Student: The target is egg-white cystatin, from a family of cysteine protease inhibitors. What is its binding site like?

Tutor: It is a largely hydrophobic stretch of strands, bordered by helices and loops, with basic side chains nearby. All the structures and outcomes we discuss are computed predictions, and real binding may differ.

Student: Here is the target: RKASGTTGGFKAGTYLPPPHSTTKPGFPVPMDTDNPGVRKAARFGVYQYNNSSNDLFLFKEWQINKAMVQIVRGLKYMLHVEIGRTVCEKREHSSLDSCHFQRKKKLQQMLKCYFEVWIVPWLQKAHVPVALCH

And the starting 69-residue minibinder: QPPVSKAEARAMYMRVMRRFNENPGDPAPFEFANFKMSDEEIEEAFEAALEQFSGDVQGLAAIARARLQ

The two are predicted to dock like this:
């Protein structure tokens, strides 16, 4: 595999190698799935799923399996999240925080999702350009 | 990498955001891509981003450092 960013820009007269060209490209950085910011971002993905779903019930984040974060114009989160059907019906417009997961096996449903969530904190806005669940 | 101060994290974050002002990427699917920020706005954005990370200076610095490549 070719090295990303060859050490370059060495100037005449420099005895110490510059550190600049040996670092990786600006890739997303892994983040602890217990990070509160990660959990907030996952909830936005869940809102997007529920908004587009034809299911009778609301889904809620069950487990965040992986989180990557990148600076764009704000924070871009790339999340692998399992979501589960709750007892709350969509038409009731219940807060997800008060919704418990389905306990009856025939009603239980889990989905494995990939979310991309773009949060602009100083504008208090979130956008979910990618929500893919199966 | 050794721990960075909040001031160092801010400096890296501001360099990233100024680069977006100078070299806008592809349009985002949202109006954010067309937004140019003053240095004052970028400093406020840094504090908001740090708050989003629950004060995790090292996490935000790592993301900023990775982006400066």
């Amino acid at each position: 595999r070719k090295a990303s960013g060859t050490t370059g820009g060495f100037k005449a007269g420099t005895y110490l190698p510059p550190p600049h060209s040996t670092t990786k490209p600006g890739f997303p950085v892994p983040m602890d799935t217990d990070n509160p910011g990660v959990r907030k971002a996952a909830r936005f993905g869940v809102y997007q799923y529920n908004n587009s779903s034809n299911d009778l019930f609301l889904f809620k984040e069950w487990q965040i399996n992986k989180a990557m974060v990148q600076i764009v114009r704000g924070l871009k989160y790339m999340l692998h999240v399992e979501i589960g059907r709750t007892v709350c019906e969509k038409r009731e417009h219940s807060s997800l925080d008060s919704c418990h997961f389905q306990r009856k096996k025939k009603l239980q449903q889990m989905l494995k999702c990939y979310f991309e969530v773009w949060i602009v904190p100083w504008l208090q806005k979130a956008h979910v350009p990618v929500a893919l669940c199966h | 990498q050794p721990p960075v101060s909040k001031a160092e994290a801010r400096a890296m974050y501001m360099r990233v955001m100024r680069r977006f002002n100078e070299n806008p990427g592809d349009p985002a699917p949202f109006e954010f891509a067309n937004f140019k920020m003053s240095d004052e706005e970028i400093e406020e954005a840094f504090e908001a981003a740090l708050e989003q990370f629950s004060g995790d200076v090292q996490g935000l610095a790592a993301i900023a450092r990775a982006r400066l490549q």

What does glutamine in place of Asp56 do? This binder loop residue only brushes the target's Met31 and Asn35.

Tutor: Predicted binding is essentially unchanged. Gln56 hydrogen bonds to target Asn35, apparently adding little, so the start remains our working design.

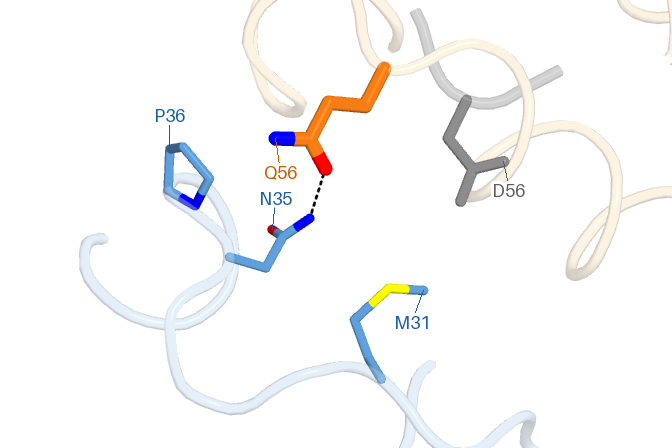
Glutamine (orange) in place of Asp56 (gray), with target Met31, Asn35 and Pro36 in blue. Throughout, dashed lines are the polar contacts of just the one model drawn; only those that persist from model to model count as bonds in the text.

Student: And methionine in place of Phe32, a loop residue resting on target Val120 and Lys125?

Tutor: It is predicted to be tolerated, but is not kept. Met32 touches target Arg73, Val120 and Trp122, perhaps an even trade in packing.

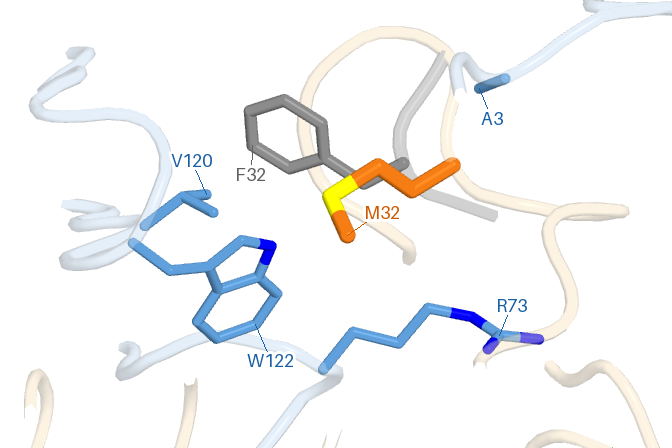
Methionine in place of Phe32, with target Arg73, Val120 and Trp122.

Student: What about leucine in place of Val16, which meets target Ile71 from helix 1?

Tutor: Computed binding goes down. No reliable bound arrangement emerges, so we can only suspect that the longer side chain crowds this spot.

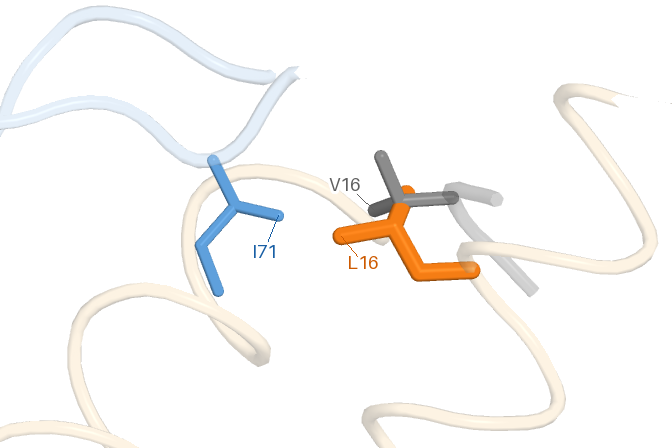
Leucine in place of Val16, with target Ile71.

Student: Back at the loop grazing target Met31 and Asn35, how does serine in place of Asp56 fare?

Tutor: That design is inferior by the score, and its placement is uncertain. Since glutamine is tolerated, lost charge is an unlikely explanation; serine may lack the reach.

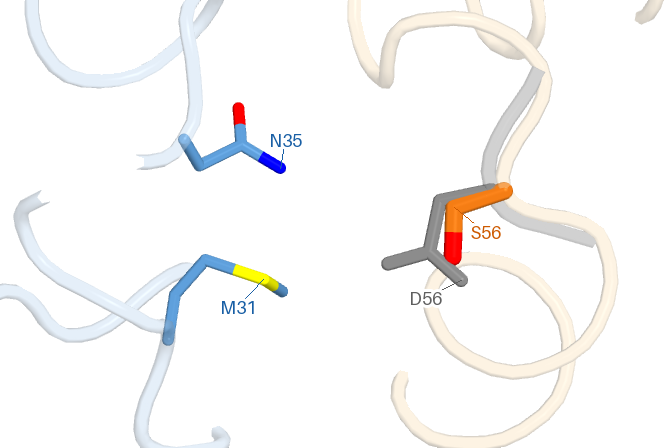
Serine in place of Asp56, with target Met31 and Asn35.

Student: Suppose we have glutamine in place of Ala28, a loop residue against target Trp118?

Tutor: Computed binding stays about level, so alanine remains. Gln28 lies against target Arg73 instead, seemingly swapping one contact for another.

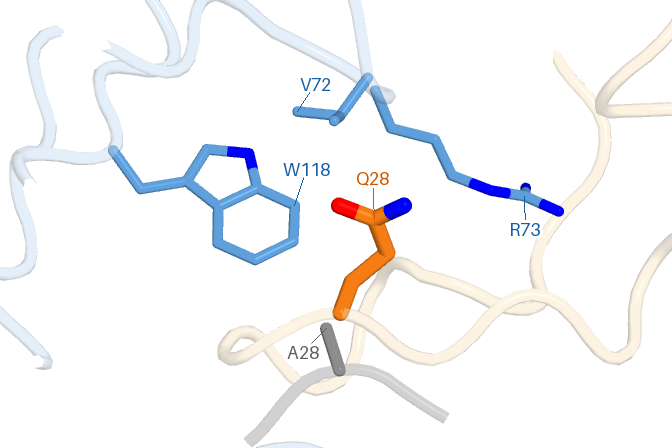
Glutamine in place of Ala28, with target Val72, Arg73 and Trp118.

Student: What of serine in place of Glu31 together with lysine in place of Ala64? The loop glutamate forms a salt bridge with target Lys125, and the helix 3 alanine just reaches target Ile71.

Tutor: The pair is predicted to be damaging, and the complex is poorly defined. Losing the bridge or putting a charge beside a hydrophobic residue could each be responsible.

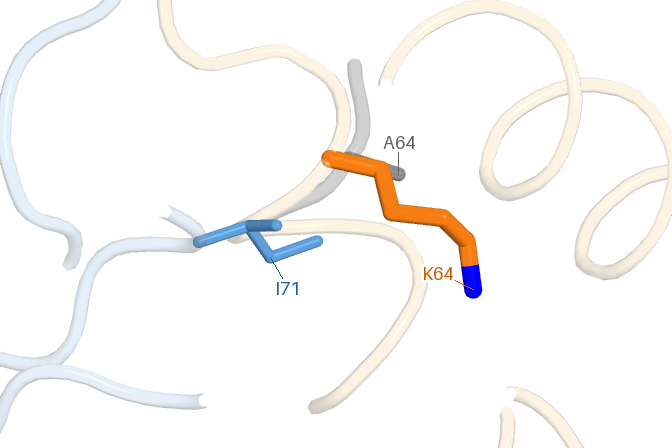
Lysine in place of Ala64, with target Ile71.

Student: And threonine in place of Ala66, where helix 3 skims target Gly26, Phe27 and Val29?

Tutor: Predicted binding is reduced. There are no dependable contacts to inspect, but threonine's branched side chain suits helices less well and may need too much room.

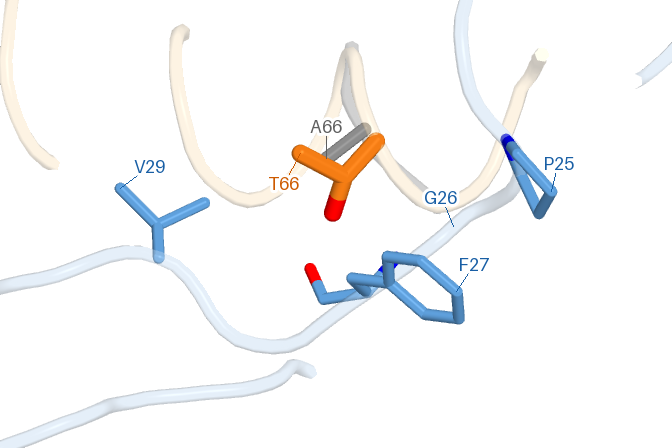
Threonine in place of Ala66, with target Gly26, Phe27 and Val29.

Student: How about alanine in place of Leu60? That helix 3 leucine has only marginal contact with target Ile71 and Leu75.

Tutor: This is expected to reduce affinity, and the binder cannot be placed with confidence. Leucine may support the binder's own fold, which target contacts would not reveal.

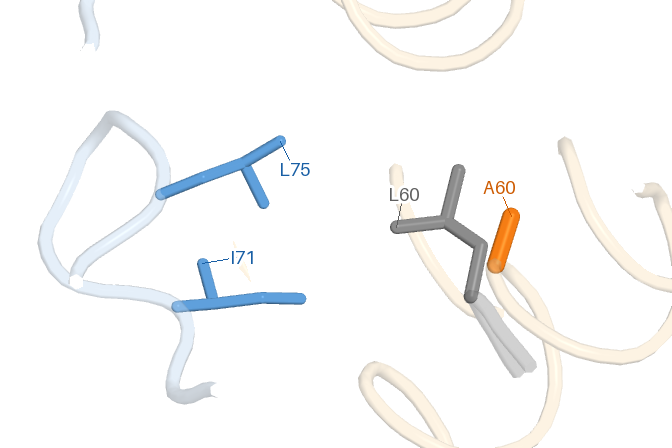
Alanine in place of Leu60, with target Ile71 and Leu75.

Student: What happens with methionine in place of Ala64, at that faint contact with target Ile71?

Tutor: It is about equal by the score, so the start is still the working design. Met64 and binder Arg67 now pack against Ile71, but binder Phe20 leaves it and other contacts lapse, possibly cancelling the gain.

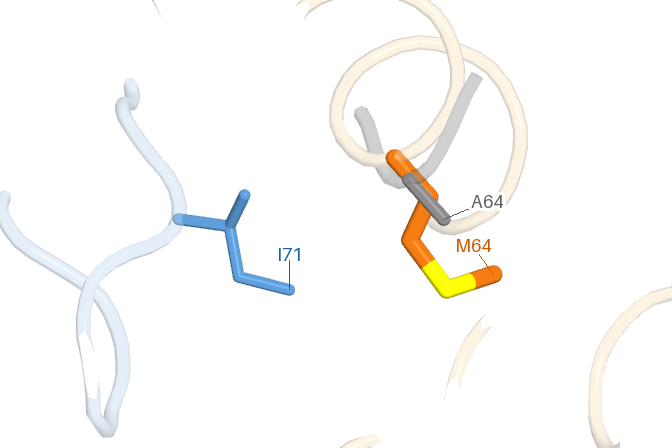
Methionine in place of Ala64, with target Ile71.

Student: Consider glycine in place of Ser54, with leucine in place of Ala64. The loop serine rests on target Pro36, while the alanine grazes Ile71.

Tutor: Computed binding goes up sharply, and this becomes the working design. Gly54 hardly meets Pro36, while binder Leu64 and Arg67 settle against Ile71 and binder Tyr13 leaves it. Leucine may fit better than methionine, or glycine may ease the turn after helix 2; neither substitution is seen alone.

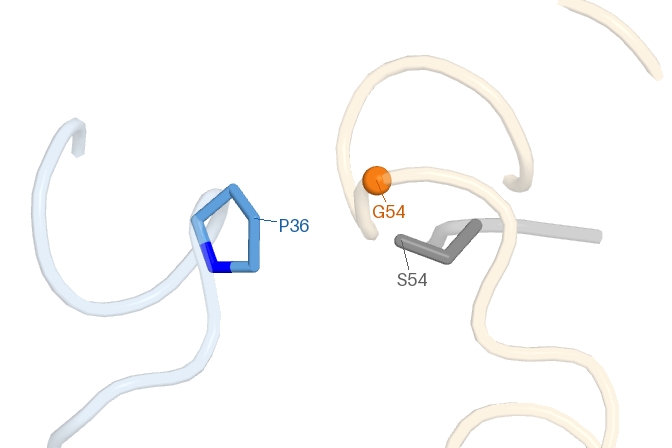
Glycine in place of Ser54, with target Pro36.

Student: From there, what about tyrosine in place of Ile63? This helix 3 residue sits against target Met31, Val69, Gln70 and Ile71.

Tutor: Predicted binding is greatly reduced, with no trustworthy arrangement of the complex. The large ring and its hydroxyl probably do not fit this closely surrounded, mostly nonpolar spot.

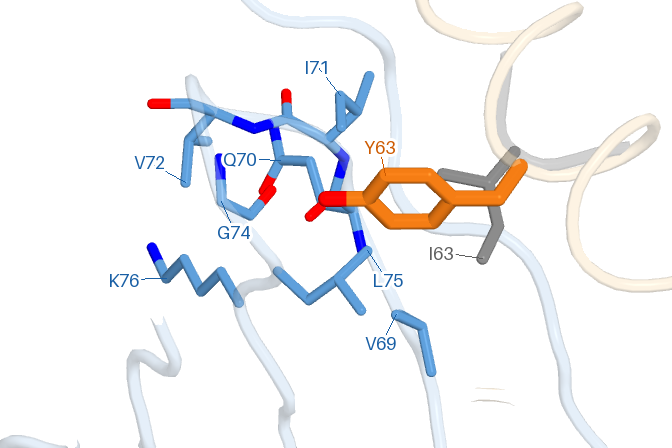
Tyrosine in place of Ile63, with target Val69, Gln70, Ile71 and Leu75.

Student: And proline in place of Glu31, which now only brushes target Lys125?

Tutor: Computed binding hardly moves, and glutamate stays. Pro31 has no lasting target contact, and binder Ile63 loses touch with target Ile71. The charge seems dispensable in this design.

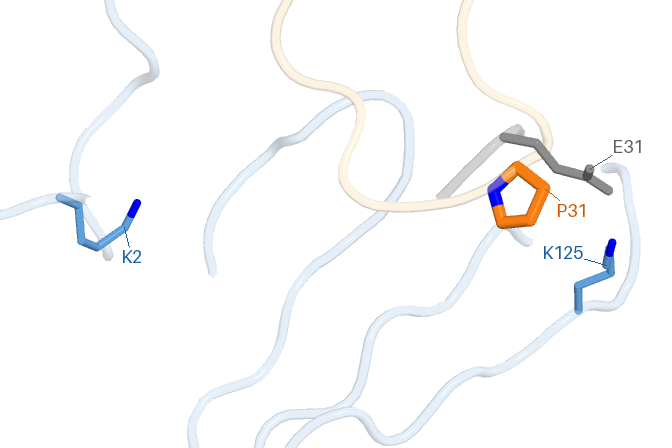
Proline in place of Glu31, with target Lys2 and Lys125.

Student: What does methionine in place of Phe53 do? The helix 2 ring contacts target Met31, Val69, Leu75 and Tyr77.

Tutor: It is predicted to be advantageous and joins the working design. The binder shifts, with Met53 retaining Met31 and Leu75 and making a backbone hydrogen bond to target Asn35. Binder Tyr13 regains target Ile71 as Leu64 loses it. A flexible hydrophobic chain may let the helix seat better.

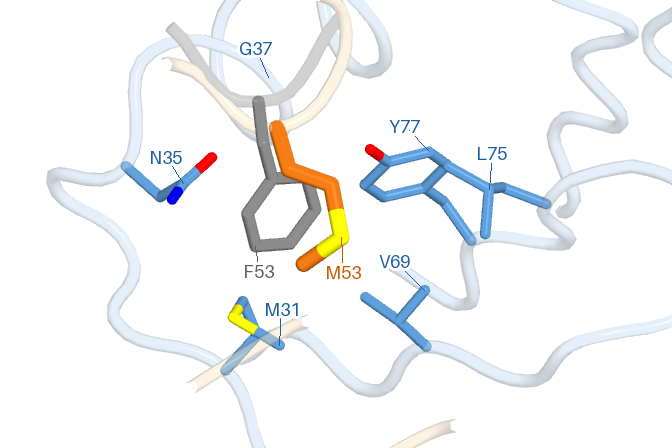
Methionine in place of Phe53, with target Met31, Asn35, Val69, Leu75 and Tyr77.

Student: How about glutamate in place of Asp26, a loop residue without a steady target partner?

Tutor: Predicted binding is about the same, so aspartate remains. Glu26 finds no partner either, and the loss of binder Ala33's backbone hydrogen bond to target Arg73 has no evident cost.

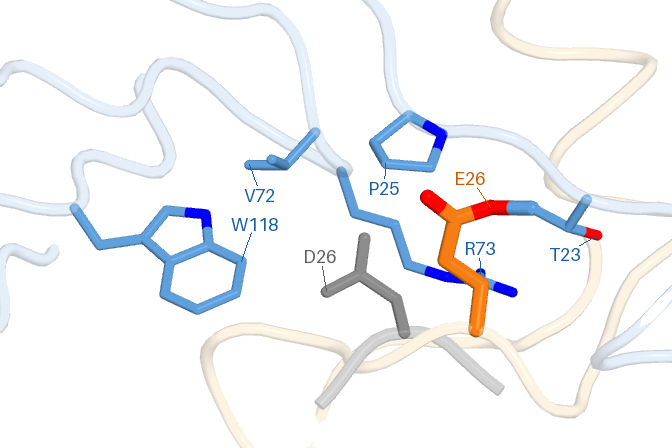
Glutamate in place of Asp26, with target Val72, Arg73 and Trp118.

Student: In helix 2, what of glycine in place of Ala45 plus methionine in place of Gln52? The alanine touches target Trp122. The glutamine hydrogen bonds to target Tyr77 and the Gly37 backbone, and lies against Leu75, Ile119 and Pro121.

Tutor: That design is far inferior by the score. Gly45 scarcely reaches Trp122. Met52 packs broadly and has a backbone bond with Gly37, but no hydrogen bond to Tyr77. Lost polar pairing, thinner packing on Trp122 or a helix loosened by glycine could all contribute.

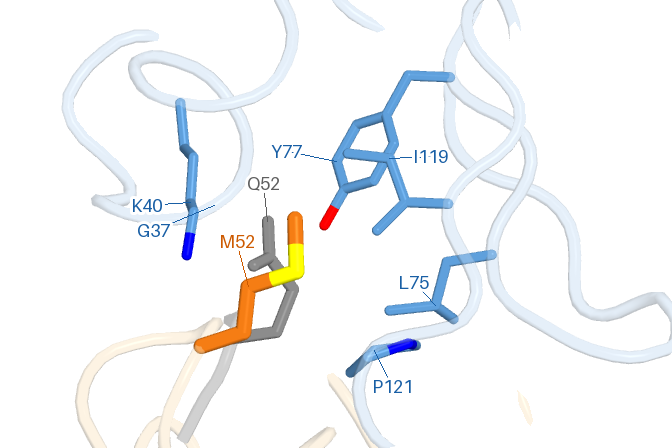
Methionine in place of Gln52, with target Gly37, Lys40, Tyr77, Ile119 and Pro121.

Student: And tryptophan in place of Pro24, a loop residue grazing target Arg73?

Tutor: Computed binding goes down. Trp24 still only grazes Arg73, which loses its packing with binder Met17 and its bond to Ala33. Proline may help hold the loop's shape.

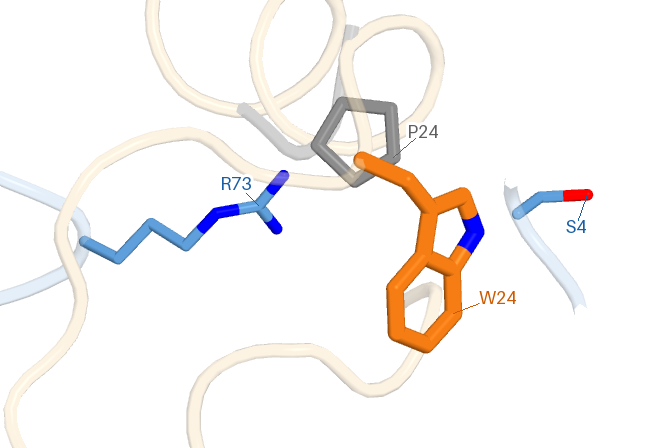
Tryptophan in place of Pro24, with target Ser4 and Arg73.

Student: What about glutamate in place of Phe32? In the working design, that loop ring has no consistent target contact.

Tutor: This is expected to enhance affinity, and it is kept. The binder shifts, and Glu32 touches target Leu123 and forms a salt bridge with Lys125. Binder Pro29, Ala33 and Asn34 gain contacts with target His127, Val120 and Arg73, respectively, while helix 1 loses some. Pairing charges probably serves better than leaving a ring idle.

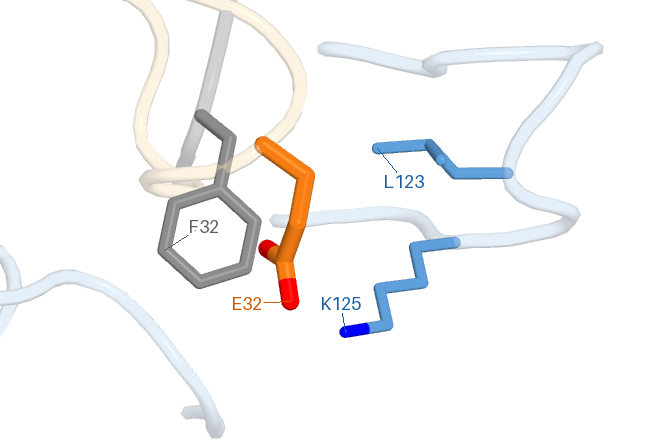
Glutamate in place of Phe32, with target Leu123 and Lys125.

Student: Which design comes out best overall?

Tutor: The one carrying Glu32, Met53, Gly54 and Leu64. It is far superior to the start by the score, and its interface is confidently predicted.

Its sequence is: QPPVSKAEARAMYMRVMRRFNENPGDPAPFEEANFKMSDEEIEEAFEAALEQMGGDVQGLAAILRARLQ

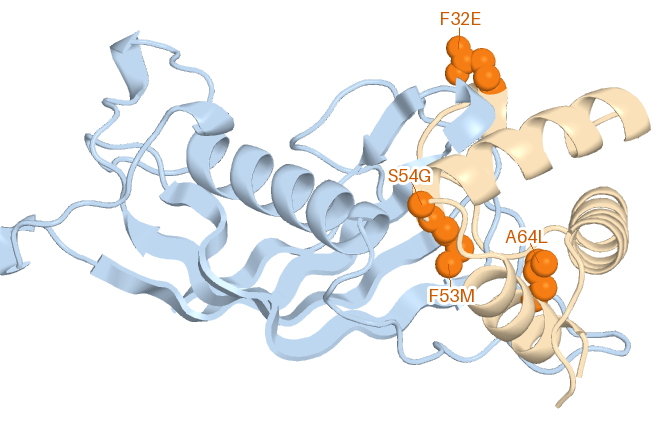
The final complex, with the target pale blue, the binder pale orange and side chains that differ from the start as orange spheres.

Student: So what does this target want from a binder?

Tutor: The predictions favor aliphatic side chains on the target's Val29, Met31, Val69, Ile71 and Leu75 surface, supplied by binder Met53, Ile63 and Leu64, the leucine accompanied by Gly54. Binder Met17, Met37, Ala45 and Ala48 gather around target Trp122, while Phe20 and residues 28 to 30 cover the area around target Val72, Trp118 and His127.

They also favor matched polar groups: binder Glu32 for target Lys125, Asn34 for target Arg73, Gln52 for target Gly37 and Tyr77, and aspartate or glutamine at 56 for target Asn35.

In the binder, they argue against enlarging Val16 to leucine, Ala66 to threonine or especially Ile63 to tyrosine, and against Trp24, Ser56 and Ala60. Ser31 with Lys64 and Gly45 with Met52 are disfavored as pairs, with each member's share unresolved.